A tryptophan sits on a strand of the target, the peptidase C-terminal archaeal/bacterial domain-containing protein from Bacillaceae, amid a mixture of hydrophobic and acidic side chains. A helical minibinder of 69 residues is modelled against this surface through its second and third helices.

Target sequence: MKNWAVKLSVSAGFISIPACAADEPPSASVHMGDITAATLMGSYEWNAGATGGSREEALVPPQAVEMEELEAVDVEAGADASVALEGGENAEIDVLLWNEQSVQEELASGTGEFTVPSEEGEHIIEIFADWGEEGYASYTLFIDVSEEEEDEEEG

Starting binder: NISDEELVEIRAKSLDRAEKKFPDSKLVAHKVDQAFQYIKNMKIDDREETKELFIQMIDEFLELKEKEQ

Every structure and outcome here is computed, and none has been measured at the bench. Each design is built on and compared with the reference, the best binder so far. All changes are to the binder.

## Design 1: K26R+Q34E+E68N

The binder's Lys26 lies against the target's Phe128 and Tyr136, pairs with Asp130 and hydrogen-bonds to the Gly132 backbone. Gln34 touches the target's Val60 and Trp98 and bonds to Glu126, while Glu68 sits near the target's like-charged Glu106. The K26R+Q34E+E68N variant is predicted to bind more strongly than the starting binder, and becomes the reference.

Arg26 keeps the lysine's contacts and adds the target's Gly135 backbone, and Asn68 replaces repulsion with a hydrogen bond to Glu106. These gains plausibly outweigh placing Glu34 near Glu126.

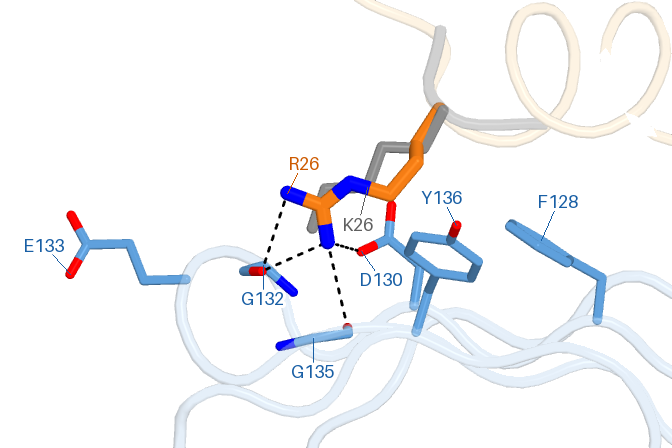
K26R, with the old side chain gray, the new one orange, and target residues including Phe128, Asp130, Gly135 and Tyr136 blue. Only one of the repeated predictions is pictured each time, with dashes for its possible hydrogen bonds; the text follows the consensus of the predictions, so the two can differ.

## Design 2: L27K+K31R+Q37A

Leu27 rests on the target's Asp94 and Phe128, Lys31 touches its Leu96 and pairs with Glu126, and Gln37 bonds to its Glu57. When L27K+K31R+Q37A is applied, predicted binding weakens sharply.

Lys27 gains a salt bridge to Asp94 and Arg31 retains the one to Glu126, but Ala37 loses Glu57. Charge pairing may not repay that loss and the cost of putting a charge beside an aromatic ring.

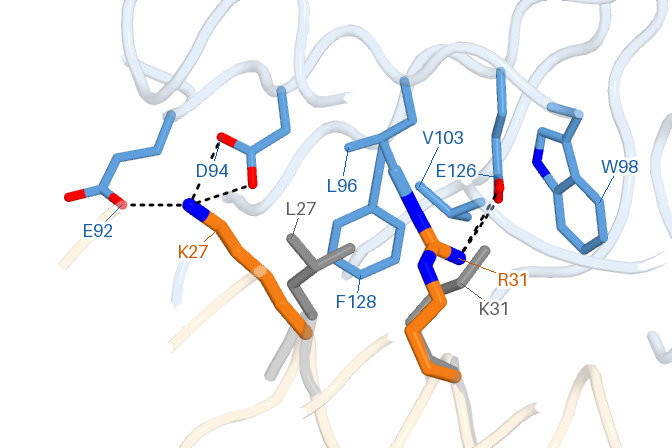
L27K and K31R near the target's Asp94, Glu126 and Phe128.

## Design 3: Q37D+L64W

Gln37 bonds to the target's Glu57, and Leu64, on the third helix, covers its Val103, Glu105 and Glu106. Edited by Q37D+L64W, the binder is expected to bind far less strongly.

Asp37 confronts Glu57 with a like charge. Trp64 reaches more of the target, but the binder's Lys65 and Asn68 lose their bonds to Glu106, so both repulsion and crowding may contribute.

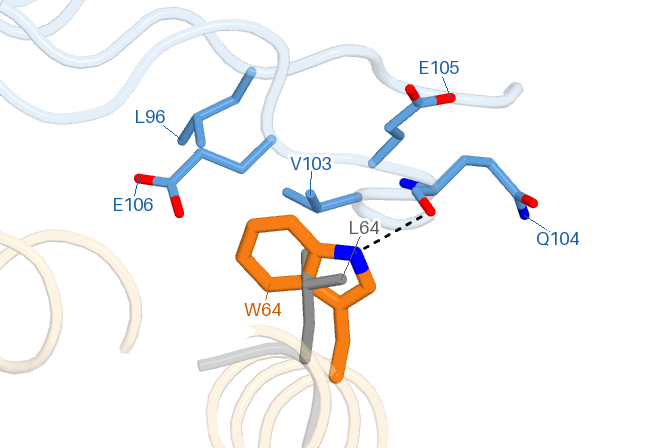
L64W beside the target's Leu96 and Val103 through Glu106.

## Design 4: Q37L+Y38N

Next to Gln37 and its bond to the target's Glu57, Tyr38 lies on the target's Val60 and Gln63. The Q37L+Y38N variant shows predicted binding on par with the reference, which is retained.

Leu37 only grazes Glu57, and Asn38 bonds to Gln63. Elsewhere, small packing gains accompany lost hydrogen bonds. Neither the glutamine's bond nor the tyrosine's ring appears indispensable.

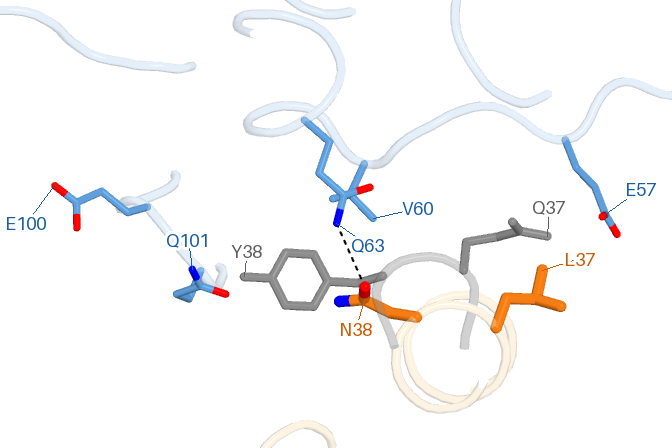
Y38N and Q37L near the target's Glu57, Val60 and Gln63.

## Design 5: Q37I+K67R

Gln37 still bonds to the target's Glu57, whereas Lys67 has no consistent partner. When Q37I+K67R is applied, modelled binding strengthens, and both changes enter the reference.

Ile37 packs against Glu57 and Val60, and the binder's Tyr38 backbone gains a bond to the target's Gln63 as Asn41 loses one. Since Arg67 stays clear of the target, packing by the branched isoleucine is the likelier cause.

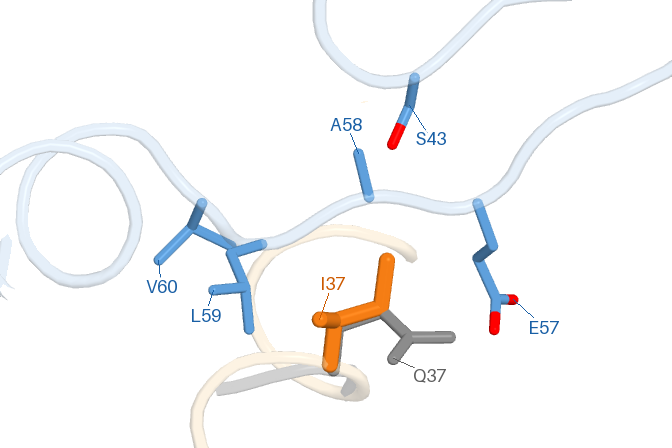
Q37I beside the target's Glu57 and Val60.

## Design 6: L27V+N41V+F61M

Leu27 contacts the target's Asp94 and Phe128, Asn41 its Leu59, and Phe61 its Val103. With L27V+N41V+F61M, the binder is predicted to bind much less strongly.

It adopts another pose, in which Val27 just brushes the target's Tyr136 and the other new residues find no lasting partner. Lost hydrophobic support at separate points may have unseated it.

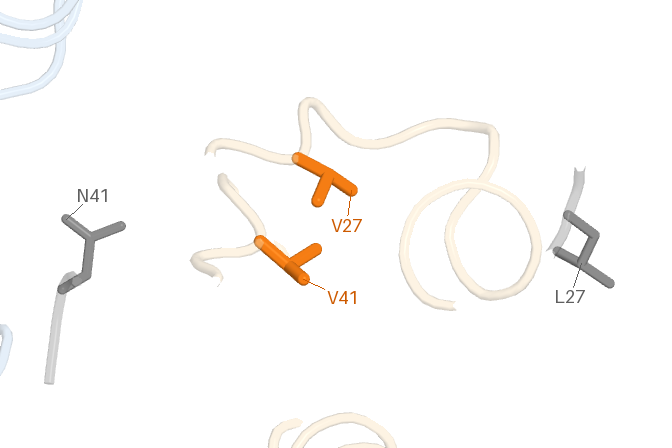
L27V and N41V, with the old binder laid onto the new pose and no target residue close enough to draw.

## Design 7: L27A+E34K+L64F

Leu27 sits on the target's Asp94 and Phe128, Glu34 on its Val60 near Glu126, and Leu64 on its Val103, Glu105 and Glu106. The L27A+E34K+L64F variant is expected to show far weaker binding than the reference.

The pose again shifts. Ala27 meets the target's Tyr136, Lys34 pairs with its Asp94 and Glu106, and Phe64 loses contact. The new salt bridges apparently cannot replace the original fit.

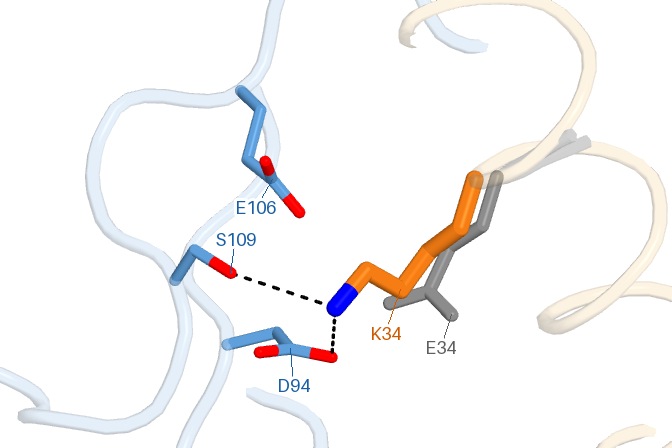
E34K near the target's Asp94, Glu106 and Ser109, with the old binder laid onto the new pose.

## Design 8: K13E+Y38F+L64V

Lys13, on the first helix, has no stable target contact. Tyr38 touches the target's Val60, Gln63 and Gln101, and Leu64 its Val103, Glu105 and Glu106. When K13E+Y38F+L64V is applied, predicted binding is essentially unchanged, and the reference stands.

Glu13 stays off the interface, while Phe38 and Val64 keep their predecessors' partners. The hydroxyl and the leucine's extra length thus seem dispensable.

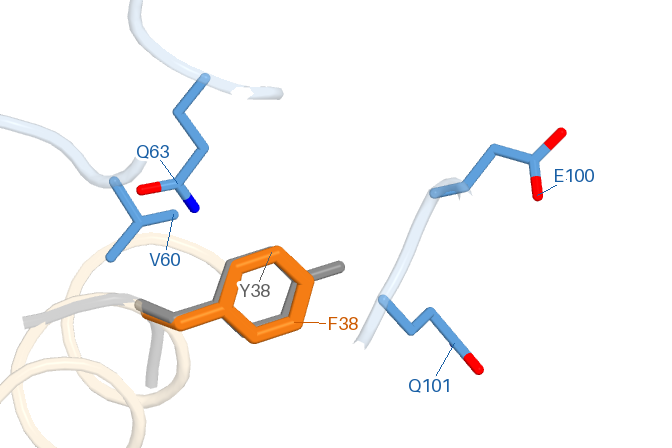
Y38F among the target's Val60, Gln63 and Gln101.

## Design 9: L27V+E34V+Y38L

Leu27 contacts the target's Asp94 and Phe128, Glu34 its Val60, and Tyr38 its Val60, Gln63 and Gln101. Carrying L27V+E34V+Y38L, the binder is predicted to bind far more weakly.

Val27 keeps the same partners. Val34 and Leu38 both settle on the target's Val60 and Trp98, abandoning Gln63 and Gln101, and salt bridges from the binder's Lys31 and Asp33 disappear. The added hydrophobic contact may not compensate for these polar losses.

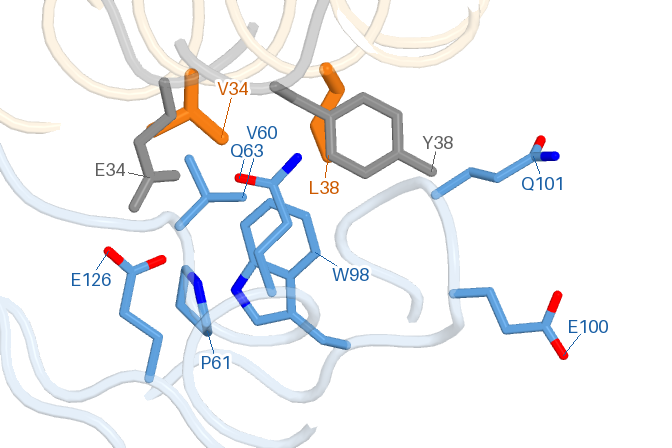
Y38L and E34V near the target's Val60, Gln63 and Trp98.

## Design 10: R26M+L64Y

Arg26 engages the target's Phe128, Asp130, Tyr136 and nearby glycine backbones, and Leu64 its Val103, Glu105 and Glu106. The R26M+L64Y variant shows weaker predicted binding than the reference.

Met26 preserves the packing but cannot supply the salt bridge or backbone bonds. Tyr64 bonds to the Glu106 backbone but leaves Val103, and the binder's Asn68 loses Glu106. Either change could account for the decline.

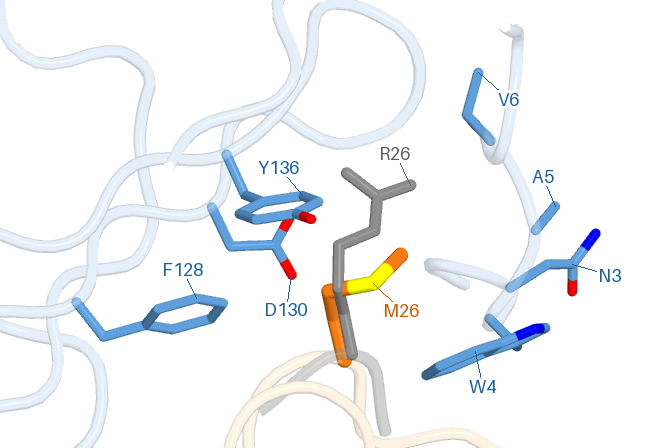
R26M beside the target's Phe128, Asp130 and Tyr136.

## Design 11: R26F+E34F+M42F

Arg26 pairs with the target's Asp130, Glu34 touches its Val60, and Met42 skims its Gln63. When R26F+E34F+M42F is applied, expected binding falls steeply.

No reliable pose emerges, so new contacts cannot be assigned. Phenylalanine cannot reproduce the arginine's polar bonds, and the added rings may simply not fit.

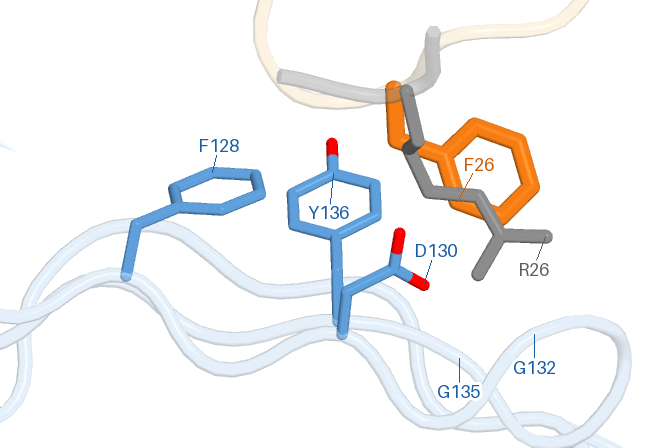
R26F near the target's Phe128, Asp130 and Tyr136.

## Design 12: L27Y+Y38D+F61L

Leu27 lies on the target's Asp94 and Phe128, Tyr38 on its Val60, Gln63 and Gln101, and Phe61 on its Val103. Edited by L27Y+Y38D+F61L, the binder is predicted to bind far less strongly.

Its placement is again too uncertain to read contacts from. Reshaping hydrophobic positions while adding an acid opposite an acidic surface is a possible explanation.

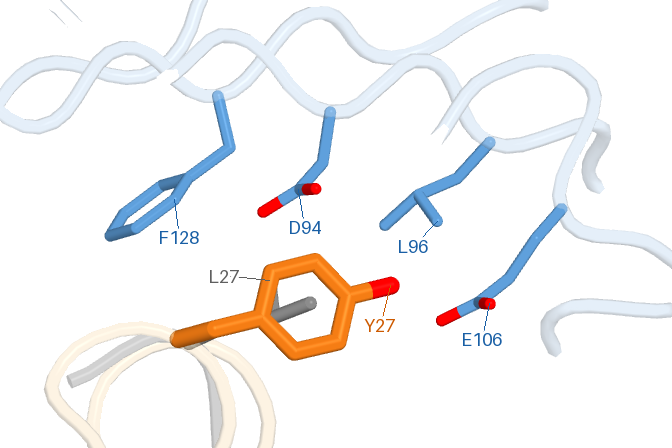
L27Y near the target's Asp94, Leu96 and Phe128, with the variant laid onto the earlier design's pose.

## Design 13: E34Q+L64V

Glu34 touches the target's Val60 close to Glu126, and Leu64 covers its Val103, Glu105 and Glu106. The E34Q+L64V variant is expected to bind about as well as the reference, and is not carried forward.

Gln34 recovers Trp98 and the bond to Glu126, and Val64 keeps the leucine's partners, but the binder's Ile37 slips off Val60. The like charge at position 34 seems to cost little.

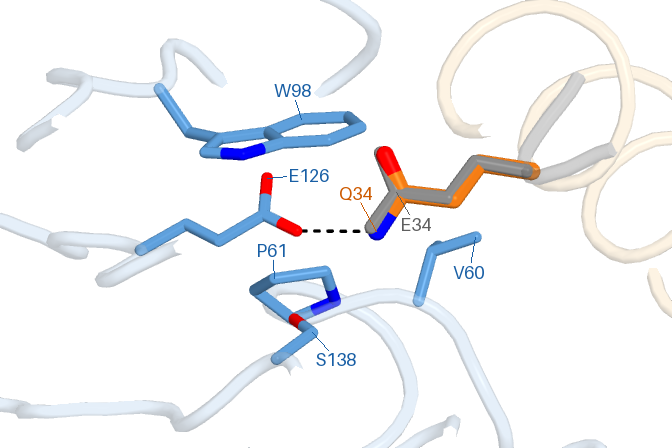
E34Q among the target's Val60, Trp98 and Glu126.

## Design 14: R26F+L27Y+E34Q

Arg26 and Leu27 share the target's Phe128 and meet its Asp130 and Asp94 respectively, while Glu34 touches its Val60. When R26F+L27Y+E34Q is applied, modelled binding weakens greatly.

Phe26 retains only the target's Tyr136, Tyr27 turns toward its Leu96 and Glu106, and the binder's Phe61 leaves Val103. Gln34 makes the contacts it made in design 13, where it was tolerated, which implicates the new aromatic residues.

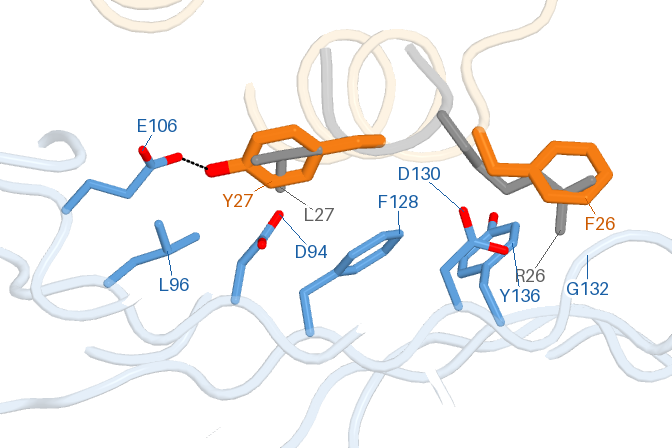
R26F and L27Y near the target's Leu96, Glu106, Phe128 and Tyr136.

## Design 15: V8Y+K31L+L64V

Val8 has no lasting target contact, Lys31 pairs with the target's Glu126, and Leu64 covers its Val103, Glu105 and Glu106. With V8Y+K31L+L64V, the binder is predicted to bind more strongly, and this becomes the reference.

Tyr8 remains off the interface. Leu31 lightly touches the target's Leu96 and Val103, Val64 rests on Val103 through Glu105, and the binder's Glu34 gains Trp98. Because L64V appeared in designs without net gain, a nonpolar residue at 31 is the more plausible contributor, despite the lost salt bridge.

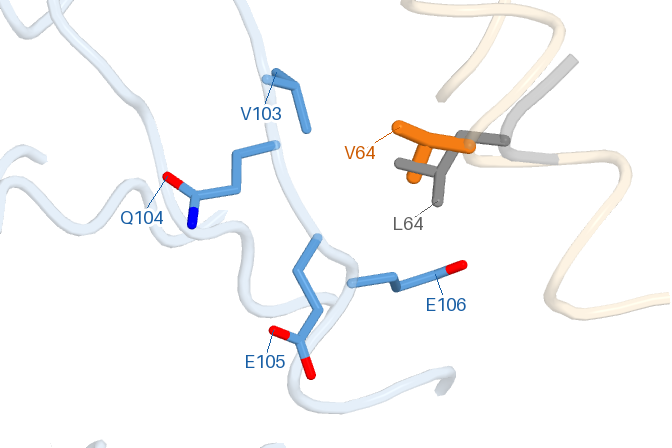
L64V against the target's Val103 through Glu106.

## Design 16: I37K+Y38H

Ile37 contacts the target's Glu57 and Val60, and Tyr38 its Val60, Gln63 and Gln101. The I37K+Y38H variant has predicted binding comparable to that of the reference, which stays in place.

Lys37 pairs with Glu57 and bonds to the target's Ser43 and Ala58 backbone, and His38 bonds to its Gln63 and Glu100 backbone. Both still touch Val60. The new bonds may merely replace bonds to water.

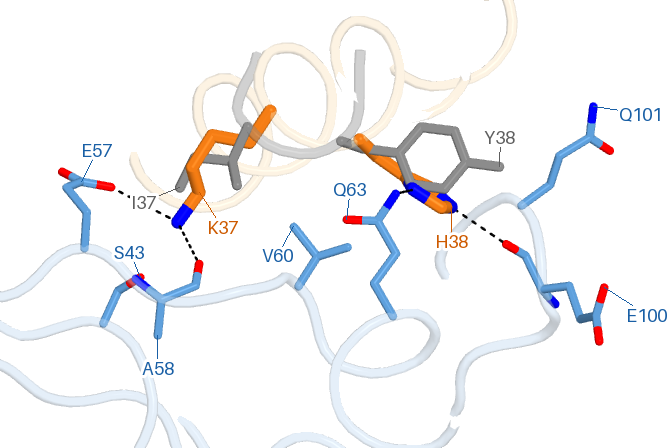
Y38H and I37K near the target's Ser43, Glu57, Val60, Gln63 and Glu100.

## Design 17: E34R+F61M

Glu34 lies on the target's Val60 and Trp98 near Glu126, and Phe61 on its Trp98, Ser102 and Val103. When E34R+F61M is applied, predicted binding drops markedly.

Arg34 keeps the packing and bonds to the target's Ser43 and Ala58 backbone, while Met61 retains the phenylalanine's partners. These contacts do not explain the loss, though a flexible methionine may fill the space less well than a ring.

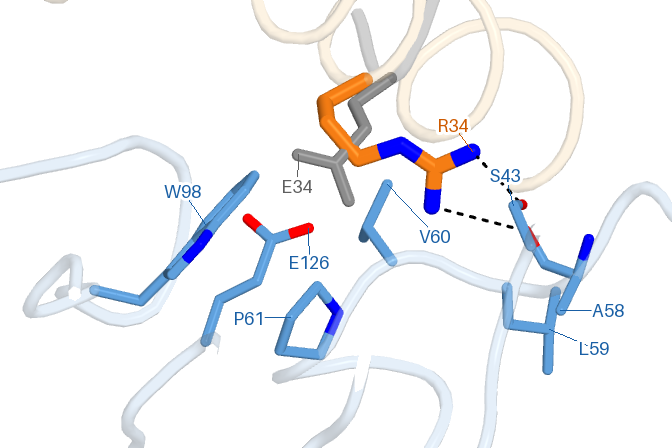
E34R near the target's Ser43, Ala58, Val60 and Trp98.

## Design 18: L31I+I58V

Leu31 grazes the target's Leu96 and Val103, and Ile58 has no regular target contact. Edited by L31I+I58V, the binder is expected to bind more strongly, and both changes join the reference.

Ile31 extends its light contact to the target's Trp98 and Glu126, and Val58 stays out of the interface. The binder's Met57 now meets Trp98, Tyr38 bonds to the target's Glu100 backbone, and Asn41 bonds to its Gln63. This suggests a subtle reseating that either change could cause.

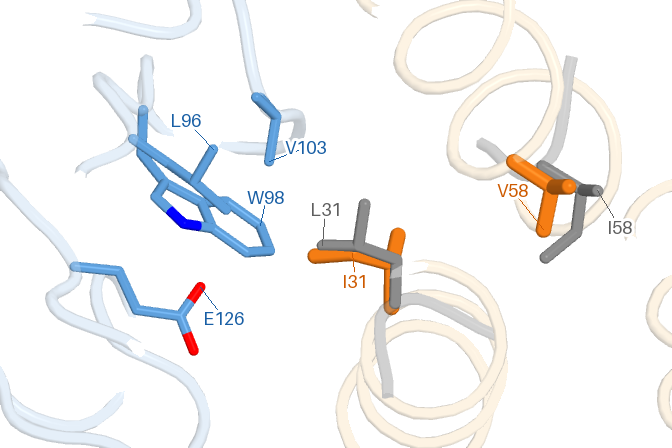
L31I and I58V, with the target's Leu96, Trp98, Val103 and Glu126.

## Design 19: I2V+M42E

Ile2, in a loop, makes no sustained target contact, and Met42 skims the target's Gln63. The I2V+M42E variant is predicted to bind much like the reference, and is set aside.

Val2 remains uninvolved. Glu42 bonds to Gln63, but the binder's Tyr38 and Glu60 lose bonds to the target's Glu100 and Gln104, which may cancel the gain.

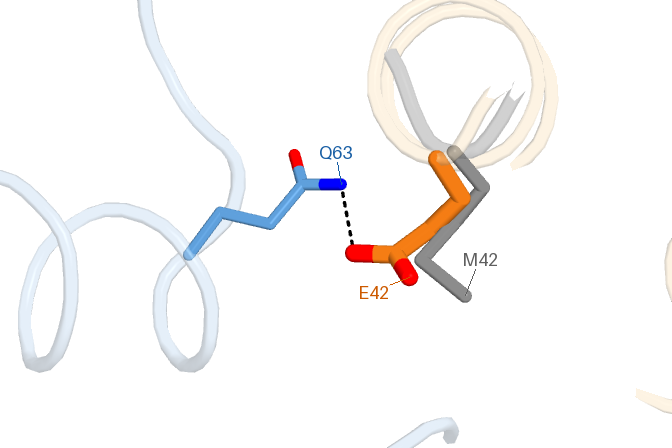
M42E beside the target's Gln63.

## What the predictions favor

Design 18 is the best overall, with a confidently modelled interface and far stronger predicted binding than the starting binder. It carries V8Y+K26R+K31I+Q34E+Q37I+I58V+L64V+K67R+E68N.

Final binder: NISDEELYEIRAKSLDRAEKKFPDSRLVAHIVDEAFIYIKNMKIDDREETKELFIQMVDEFLEVKERNQ

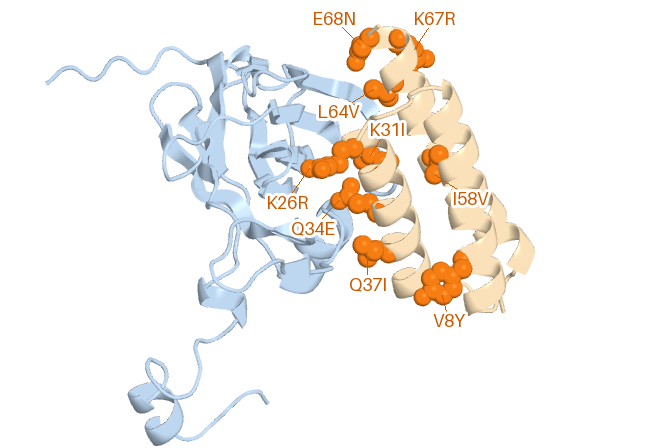
The final complex, with the target pale blue, the binder pale orange and side chains that differ from the start as orange spheres.

Since changes always came in groups, the preferences at individual positions are inferences. The predictions favor arginine at binder position 26, lying across the target's Phe128 and Tyr136 while bonding to Asp130 and the glycine backbones. They also favor leucine at 27, over the target's Asp94, Leu96 and Phe128, and phenylalanine at 61, on its Val103. Every design replacing Arg26, Leu27 or Phe61 fares worse. The binder's His30, never varied, links the target's Glu126 and Phe128.

Around the target's Trp98 and Val60, the favored binder residues are isoleucine at 31 and 37, and glutamate or glutamine at 34. Position 37 also accepts leucine or lysine, and 38 accepts tyrosine, phenylalanine, histidine or asparagine, all of which reach the target's Gln63. On the third helix, valine or leucine suits 64, with Lys65 and a neutral Asn68 facing the target's Glu106.

The predictions discourage aromatic residues at 26, 27 and 64, aspartate at 37 or 38, and basic or hydrophobic replacements at 34. Although the target is acidic, added salt bridges bring no dependable gain, and it appears to prefer closely fitting nonpolar side chains bordered by well-placed polar bonds.